# Mutations in a nanobody modelled against ribosomal protein uS8

The target was the archaeal small ribosomal subunit protein uS8.

Target sequence: MQHDTLSDALSSINNAARQGKTHAMISPTSDLVKNVLIQLQQLGYIGVFELVEDGQGGKFKVEVKPQINECQPIKPNFAVGNDEFEKWAKRYLPAQGFGEILVTTSQGVMTHSKARKEDVGGKLLGYVY

Starting nanobody (both chains numbered sequentially): QVQLQESGGGLVQAGSSLRLACAATGSTFNIRVMGWYRQAPGKQRGMVAIITRKLNTVYADSVKGRFTISRDNAKNTVYLQMNSLKPEDTATYYCHALQYIDDGEFTGNYHYWGQGTQVTVSS

The two are predicted to dock like this:
């Protein structure tokens, strides 16, 4: 059975936000998960996060902010060209200009808004709003 | 399938108030966002207000301070209180719902629209 660490991480953050909790614990960790957390932090959807050692690769302890309405994975991780982001935003986001899609690109993990500005494609990871 | 039924539209004088309601029926699980859009003749349909299941709201600049969206999650019903109405608020108002689906292999959001209710604001 395939393990999708990022999908689990996004779902954990979403569940914590839905339940009104102040923090989510995310394990296992990975560079992809860390880079997504950096994007969520820069967007203001989460606060600080820290690696908490547990002898098994650690966990991220993530401060969840009330601004999160939904934080969900996109399954499957559809490939997206640099000119297709509006189509996918309309599919997943509730209104024009509201929320962001997270994308992995050759230049790293970024929002669909930045990927469009940088004229790069990638693969869809998830969304937040 | 989700069906949306709007009510509460009508003809009013400028400065008046109206309250729109929209009930969702059918397979209404996981309706994450509800909202109101409007379309005047010859214009594109535009967002007026949306409300999430956590009751967070977003408004178009043109209605902020005059319109209030609210939601009853138990009844899957959204309301729009429209105060201080102006002739430029004249439009067909459409109810919108966003339903989240996760079947384990695929995630998706489905958008549903009502048939619309006319609001006409005379000078």
């Amino acid at each position: 059975m395939q393990h999708d660490t990022l999908s689990d991480a996004l779902s954990s953050i979403n569940n914590a936000a839905r339940q009104g909790k102040t923090h989510a614990m995310i394990s296992p960790t990975s560079d992809l998960v860390k880079n997504v957390l950096i994007q969520l932090q820069q967007l203001g959807y989460i606060g600080v996060f820290e690696l908490v050692e547990d002898g098994q690769g650690g966990k991220f302890k993530v401060e969840v902010k009330p601004q999160i309405n939904e934080c969900q994975p996109i399954k499957p991780n559809f490939a997206v060209g640099n000119d297709e982001f509006e189509k996918w935003a309309k599919r997943y986001l509730p209104a024009q200009g509201f929320g962001e899609i997270l994308v992995t690109t050759s230049q790293g993990v970024m929002t669909h808004s930045k990927a469009r500005k940088e004229d790069v494609g990638g693969k869809l990871l998830g969304y937040v709003y | 399938q989700v069906q949306l039924q709007e009510s509460g539209g009508g003809l009013v004088q400028a400065g008046s108030s109206l309250r729109l309601a929209c009930a969702a029926t059918g397979s209404t699980f996981n309706i994450r966002v509800m909202g109101w859009y409007r379309q005047a003749p010859g214009k594109q349909r535009g967002m007026v207000a949306i409300i999430t299941r956590k009751l967070n709201t977003v408004y178009a600049d043109s209605v902020k301070g005059r319109f209030t969206i609210s939601r009853d999650n138990a009844k899957n019903t959204v309301y729009l209180q429209m105060n201080s109405l102006k002739p430029e608020d004249t439009a067909t108002y459409y109810c919108h719902a966003l339903q989240y689906i996760d079947d384990g292999e695929f995630t998706g959001n489905y958008h549903y629209w009502g048939q619309g209710t006319q609001v006409t604001v005379s000078s």

Nothing was measured in the laboratory, and every structure and outcome below is a computational prediction.

Variant 1. The nanobody's Val58 (CDR2) was mutated to Asn, and in CDR3 Thr107 to Pro and Tyr110 to Ile. Val58 had rested against the target's Phe98, Thr107 had hydrogen-bonded to the target backbone at Pro73 and Lys75, and Tyr110 had made no lasting contact. Predicted affinity improved, and this became the working design. Asn58 only grazed Phe98, and Ile110 stayed clear of the target. Pro107 lost the old bonds and formed one from its backbone to the target's Tyr92. Nearby, the nanobody's Phe106 reached Phe78 and its Asn109 gained a backbone bond with Arg91. Proline may have settled CDR3 against the target helix carrying Arg91 and Tyr92, although no mutation was tested alone.

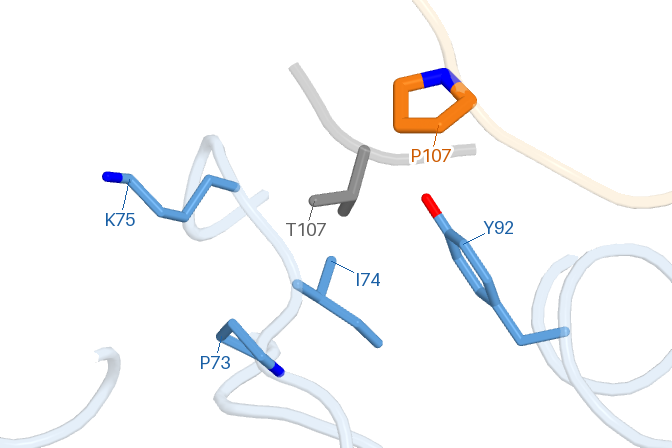
Thr107 to Pro, with the old side chain in gray, the new one in orange, and target residues Pro73, Ile74, Lys75 and Tyr92 in blue. Each close-up shows one of several predicted models, with close polar atoms joined by dashes; the text goes by what most predictions agree on, which may be fewer bonds.

Variant 2. Three CDR3 mutations were combined: Tyr100 to Phe, Pro107 to Phe and Gly108 to Leu. Tyr100 had brushed the target's Tyr127, Pro107 had bonded to Tyr92, and Gly108 had lightly touched Arg91 and Tyr92. Of the two designs, the working design was by far the better predicted binder. The variant could not be placed reliably on the target. Replacing both a rigid proline and a compact glycine with bulky residues may have reshaped the loop.

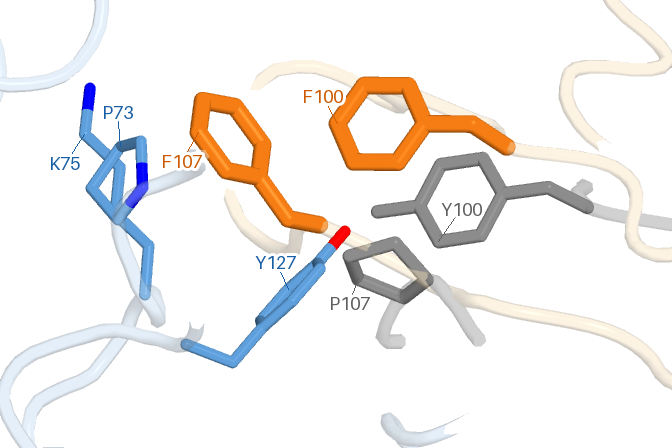
Pro107 to Phe and Tyr100 to Phe, with target residues Pro73, Lys75 and Tyr127.

Variant 3. Asn109 in CDR3 was mutated to Thr. It had lain against the target's Arg91, sharing a backbone hydrogen bond with it and bonding through its side chain to the backbone of Arg91 and Tyr92. The variant was predicted to bind much worse. No dependable binding geometry emerged, and this single mutation accounted for the loss. Threonine is shorter and branched, and its hydroxyl probably could not reproduce the bonds made by the asparagine amide.

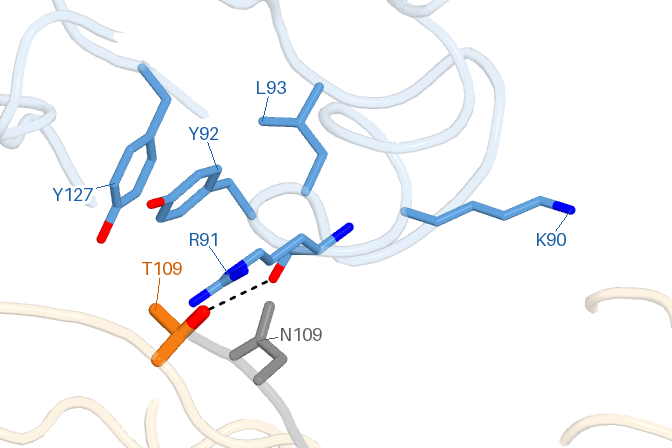
Asn109 to Thr, with target residues Lys90, Arg91, Tyr92, Leu93 and Tyr127.

Variant 4. In CDR3, Glu105 was mutated to Asp, Pro107 to Ser and Asn109 to Tyr. Glu105 had made no persistent contact, whereas Pro107 and Asn109 had held the target at Arg91 and Tyr92. Predicted affinity fell sharply. The position of the nanobody became uncertain. Loss of the Asn109 amide was a likely cause, given variant 3, and serine may also have loosened the loop.

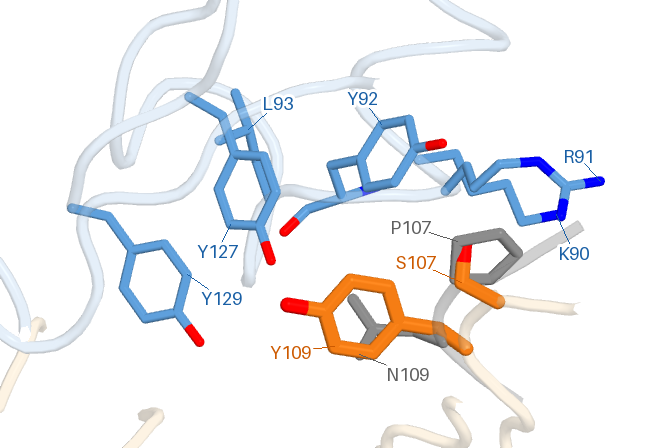
Asn109 to Tyr and Pro107 to Ser, overlaid on the working design's pose, with target residues including Arg91, Tyr92 and Tyr127.

Variant 5. Val33 (CDR1) was mutated to Ile, with Phe106 to Glu and Asn109 to Gly in CDR3. Val33 had touched the target's Pro94, Phe106 had nestled against Phe78, Trp88 and Arg91, and Asn109 had bonded to the helix backbone. The comparison of predicted binding strongly favored the working design. The variant gave no trustworthy complex. Glycine removed the amide altogether, and glutamate would have brought a charge to a largely aromatic patch, so either could have contributed.

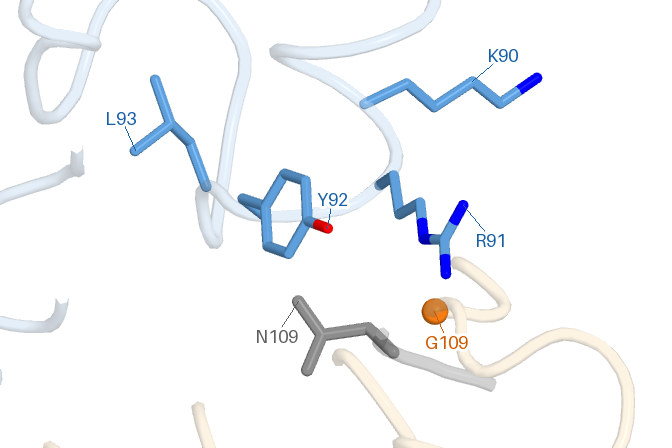
Asn109 to Gly, with target residues Lys90, Arg91, Tyr92 and Leu93.

Variant 6. Arg53 (CDR2) was mutated to Ile, with Phe106 to His and Pro107 to Phe in CDR3. Arg53 had formed a salt bridge with the target's Glu70, Phe106 had occupied the patch at Phe78 and Trp88, and Pro107 had bonded to Tyr92. The variant was expected to bind far more weakly. Its placement was unresolved. Isoleucine cannot form a salt bridge, histidine is more polar than phenylalanine, and the loop had lost its proline, but these effects could not be separated.

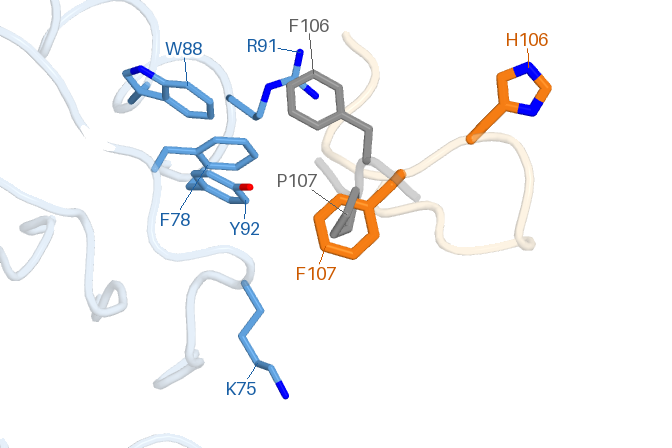
Pro107 to Phe and Phe106 to His, overlaid on the working design's pose, with target residues Lys75, Phe78, Trp88, Arg91 and Tyr92.

Variant 7. The mutations were Val33 to Ile (CDR1), Asn56 to Pro (CDR2) and Gly108 to Glu (CDR3). Val33 had contacted the target's Pro94, Asn56 had hydrogen-bonded to Asn69, and Gly108 had skimmed Arg91 and Tyr92. Modelled affinity worsened greatly. No reliable arrangement of the chains was found. Proline has no polar side chain to offer Asn69, and a side chain at position 108 may have disturbed the loop beside Asn109.

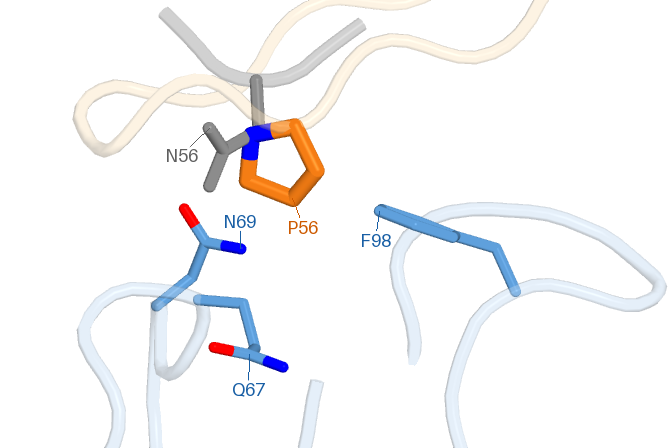
Asn56 to Pro, overlaid on the working design's pose, with target residues Gln67, Asn69 and Phe98.

Variant 8. Arg32 (CDR1) was mutated to His and Thr52 (CDR2) to Phe. Arg32 had made a salt bridge with the target's Glu70 and a hydrogen bond to Tyr127. Thr52 had bonded to Asn69 and touched Phe98. Of the two, the working design was the better predicted binder. His32 lay against Glu70 and bonded to Tyr129, while Phe52 contacted Asn69, Phe98 and Tyr129 without a hydrogen bond. Glu70 lost its salt bridges to both Arg32 and Arg53 of the nanobody, and Pro107 lost its bond to Tyr92. The added ring contacts apparently did not compensate for these polar interactions.

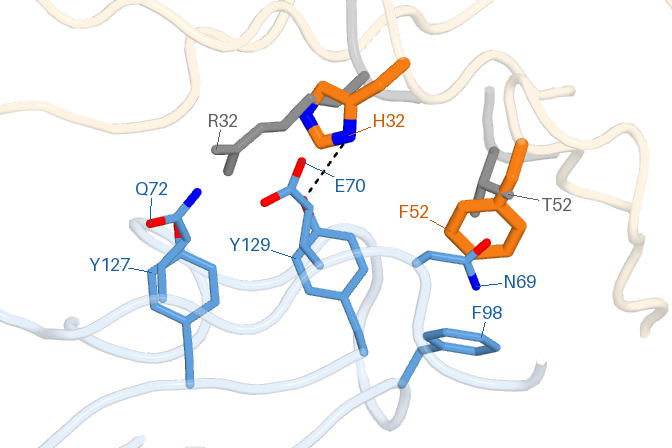
Arg32 to His and Thr52 to Phe, with target residues including Asn69, Glu70, Phe98, Tyr127 and Tyr129.

Variant 9. Asn56 in CDR2 was mutated to Ser. It had pressed against the target's Asn69 and hydrogen-bonded to it. The variant was predicted to bind better and became the working design. Ser56 kept the hydrogen bond with less bulk. The nanobody's Ile50 gained contact with the target's Pro94 and Ala95, and its Asn58 with Phe98. The smaller side chain may have let CDR2 sit closer to this target loop.

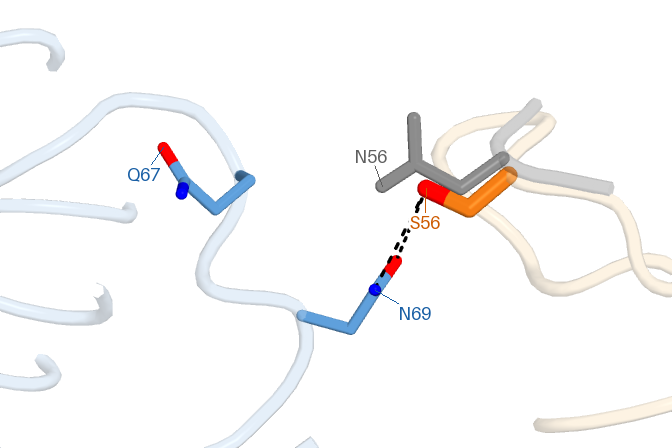
Asn56 to Ser, with target residues Gln67 and Asn69.

Variant 10. Ile50 (CDR2) was mutated to Val and Tyr100 (CDR3) to Phe. Ile50 had touched the target's Pro94, Ala95 and Phe98, and Tyr100 now lay against Tyr92. Predicted affinity rose, and both mutations were carried into the working design. Val50 retained Ala95 and Phe98, Phe100 retained Tyr92, and the nanobody's Thr52 gained contact with Tyr129. Trimming two side chains while keeping their nonpolar surfaces may have allowed a closer fit, though the small contact changes did not clearly explain the gain.

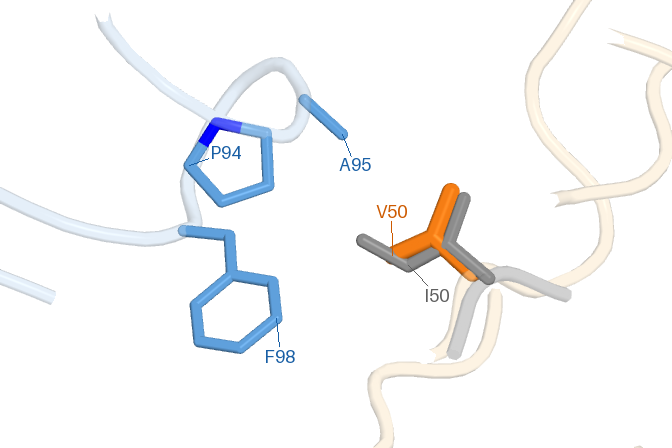
Ile50 to Val, with target residues Pro94, Ala95 and Phe98.

Variant 11. In CDR2, Val50 was returned to Ile and Lys54 mutated to Arg, with Leu98 to Met in CDR3. Val50 had contacted the target's Ala95 and Phe98, Lys54 had bonded to the backbone of Pro66 and Ile68, and Leu98 had rested on Pro94. The working design was the stronger predicted binder by a wide margin. Ile50 touched only Phe98, Arg54 bonded to the backbone of Ala17 and Ile68, and Met98 stayed on Pro94. The nanobody's Thr52, Asn58 and Asn109 each lost a packing contact, suggesting that the longer side chains together eased it away from the target.

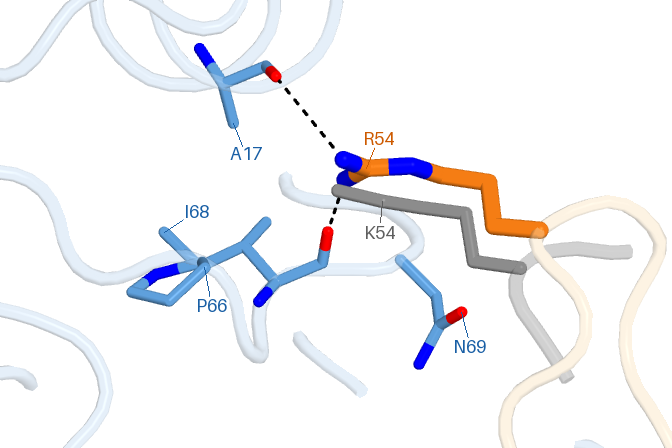
Lys54 to Arg, with target residues Ala17, Pro66, Ile68 and Asn69.

Variant 12. In CDR2, Ser56 was returned to Asn and Asn58 mutated to Leu, with Glu105 to Asp in CDR3. Ser56 had bonded to the target's Asn69, Asn58 had contacted Phe98, and Glu105 had grazed Lys75 and Pro76. The variant was expected to bind about equally well, and the working design was retained. Asn56 and Leu58 preserved their predecessors' contacts, while Asp105 made no stable one. Leucine against Phe98 may have offset the loss of serine, or the advantage of serine may have depended on its neighbors.

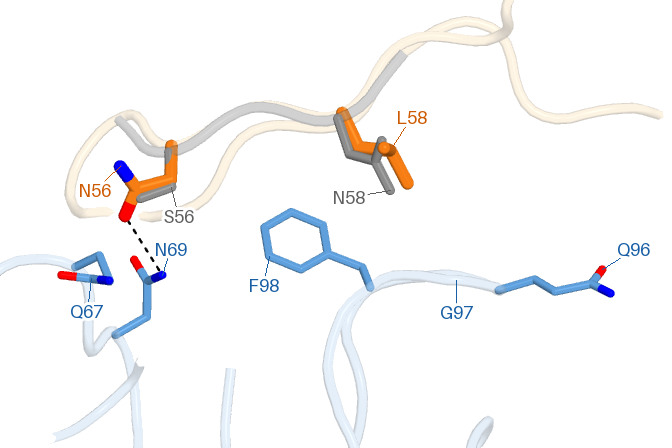
Ser56 to Asn and Asn58 to Leu, with target residues including Gln67, Asn69 and Phe98.

Variant 13. In CDR3, Phe106 was mutated to Tyr, Gly108 to Gln and Asn109 to Tyr. All three had touched the target's Arg91, with Phe106 also against Phe78 and Trp88, and Asn109 bonded to the helix backbone. Computed affinity dropped steeply. The variant had no well-defined position on the target. Removal of the Asn109 amide was again a plausible cause, and three larger side chains may have crowded the helix.

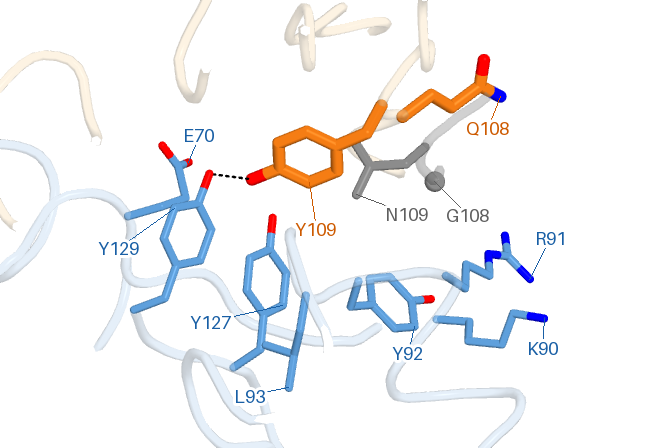
Asn109 to Tyr and Gly108 to Gln, with target residues including Lys90, Arg91, Tyr92 and Tyr127.

Variant 14. Ser56 (CDR2) was mutated to Leu, with Phe100 to Tyr and Gly108 to Pro in CDR3. Ser56 had bonded to the target's Asn69, Phe100 had lain against Tyr92, and Gly108 had brushed Arg91 and Tyr92. Of the two, the working design was predicted to bind far better. The variant could not be located with confidence. Because earlier working designs had carried Tyr100, the likelier causes were leucine's inability to bond to Asn69 and proline's restriction of the backbone at position 108.

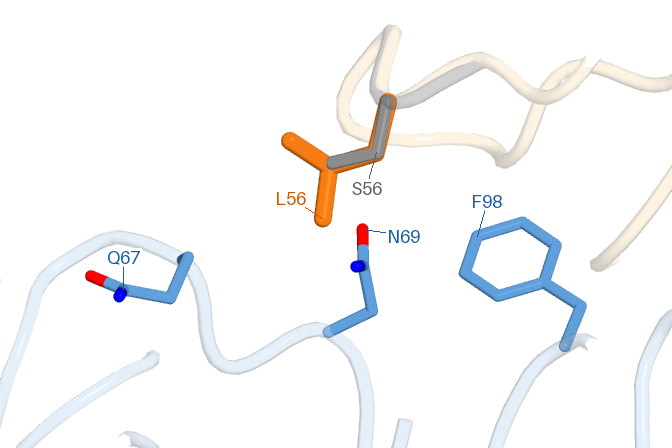
Ser56 to Leu, overlaid on the working design's pose, with target residues Gln67, Asn69 and Phe98.

Variant 15. Asn109 in CDR3 was mutated to Asp. The asparagine had still been bonded to the target backbone at Arg91 and Tyr92. The variant was predicted to bind much worse. It yielded no credible complex, although aspartate has nearly the same shape. Asparagine probably donated hydrogen bonds to backbone carbonyls, which a negatively charged carboxylate would instead repel.

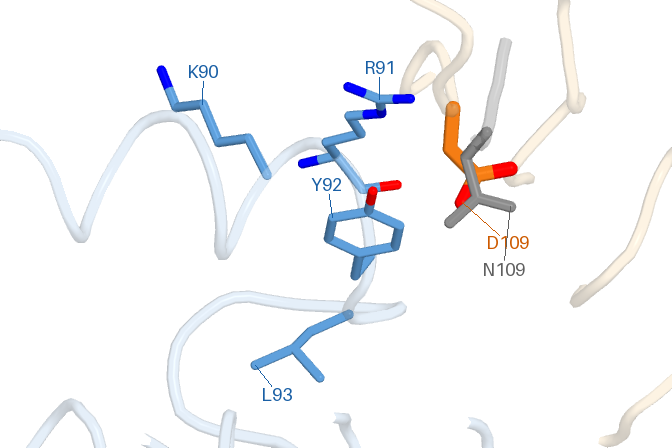
Asn109 to Asp, with target residues Lys90, Arg91, Tyr92 and Leu93.

The best design overall was variant 10, which differed from the start by Val50, Ser56, Asn58, Phe100, Pro107 and Ile110. It was predicted to bind far better than the starting nanobody, with a confidently modelled interface.

Final sequence: QVQLQESGGGLVQAGSSLRLACAATGSTFNIRVMGWYRQAPGKQRGMVAVITRKLSTNYADSVKGRFTISRDNAKNTVYLQMNSLKPEDTATYYCHALQFIDDGEFPGNIHYWGQGTQVTVSS

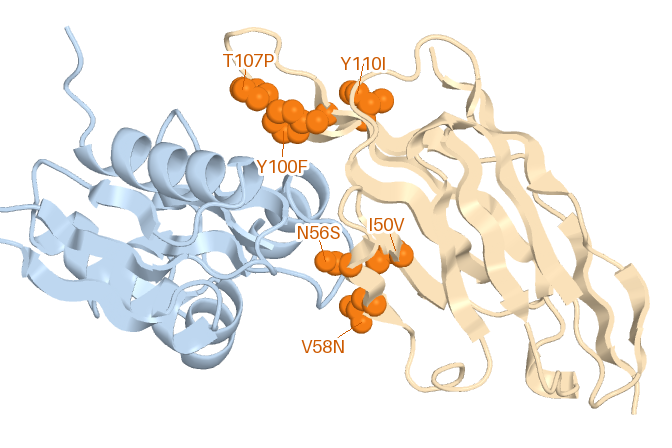
The final complex, with the target in pale blue, the nanobody in pale orange and the side chains that differ from the start as orange spheres.

The predictions favored a CDR3 fitted closely to the target helix at Lys90 to Tyr92. The clearest requirement was the nanobody's Asn109, where even Thr or Asp alone caused a large predicted loss. Phe106 against the target's Phe78 and Trp88, followed by Pro107 and Gly108, also appeared preferred, although these were only changed alongside other mutations. The nanobody's Phe100 supplied a ring against Tyr92, and His111 bonded to the backbone of Lys90.

On the target strand, the predictions favored positive partners for Glu70 (the nanobody's Arg32 and Arg53) and small hydrogen-bonding partners for Asn69 (Thr52 and Ser56), with Lys54 reaching the neighboring backbone. The target loop from Pro94 to Phe98 suited modest nonpolar side chains, namely the nanobody's Val33, Val50 and Leu98, while position 58 accepted Asn or Leu. The changes to avoid were replacing Asn109, disturbing residues 106 to 108, giving up the Glu70 salt bridges, and placing nonpolar residues opposite Asn69.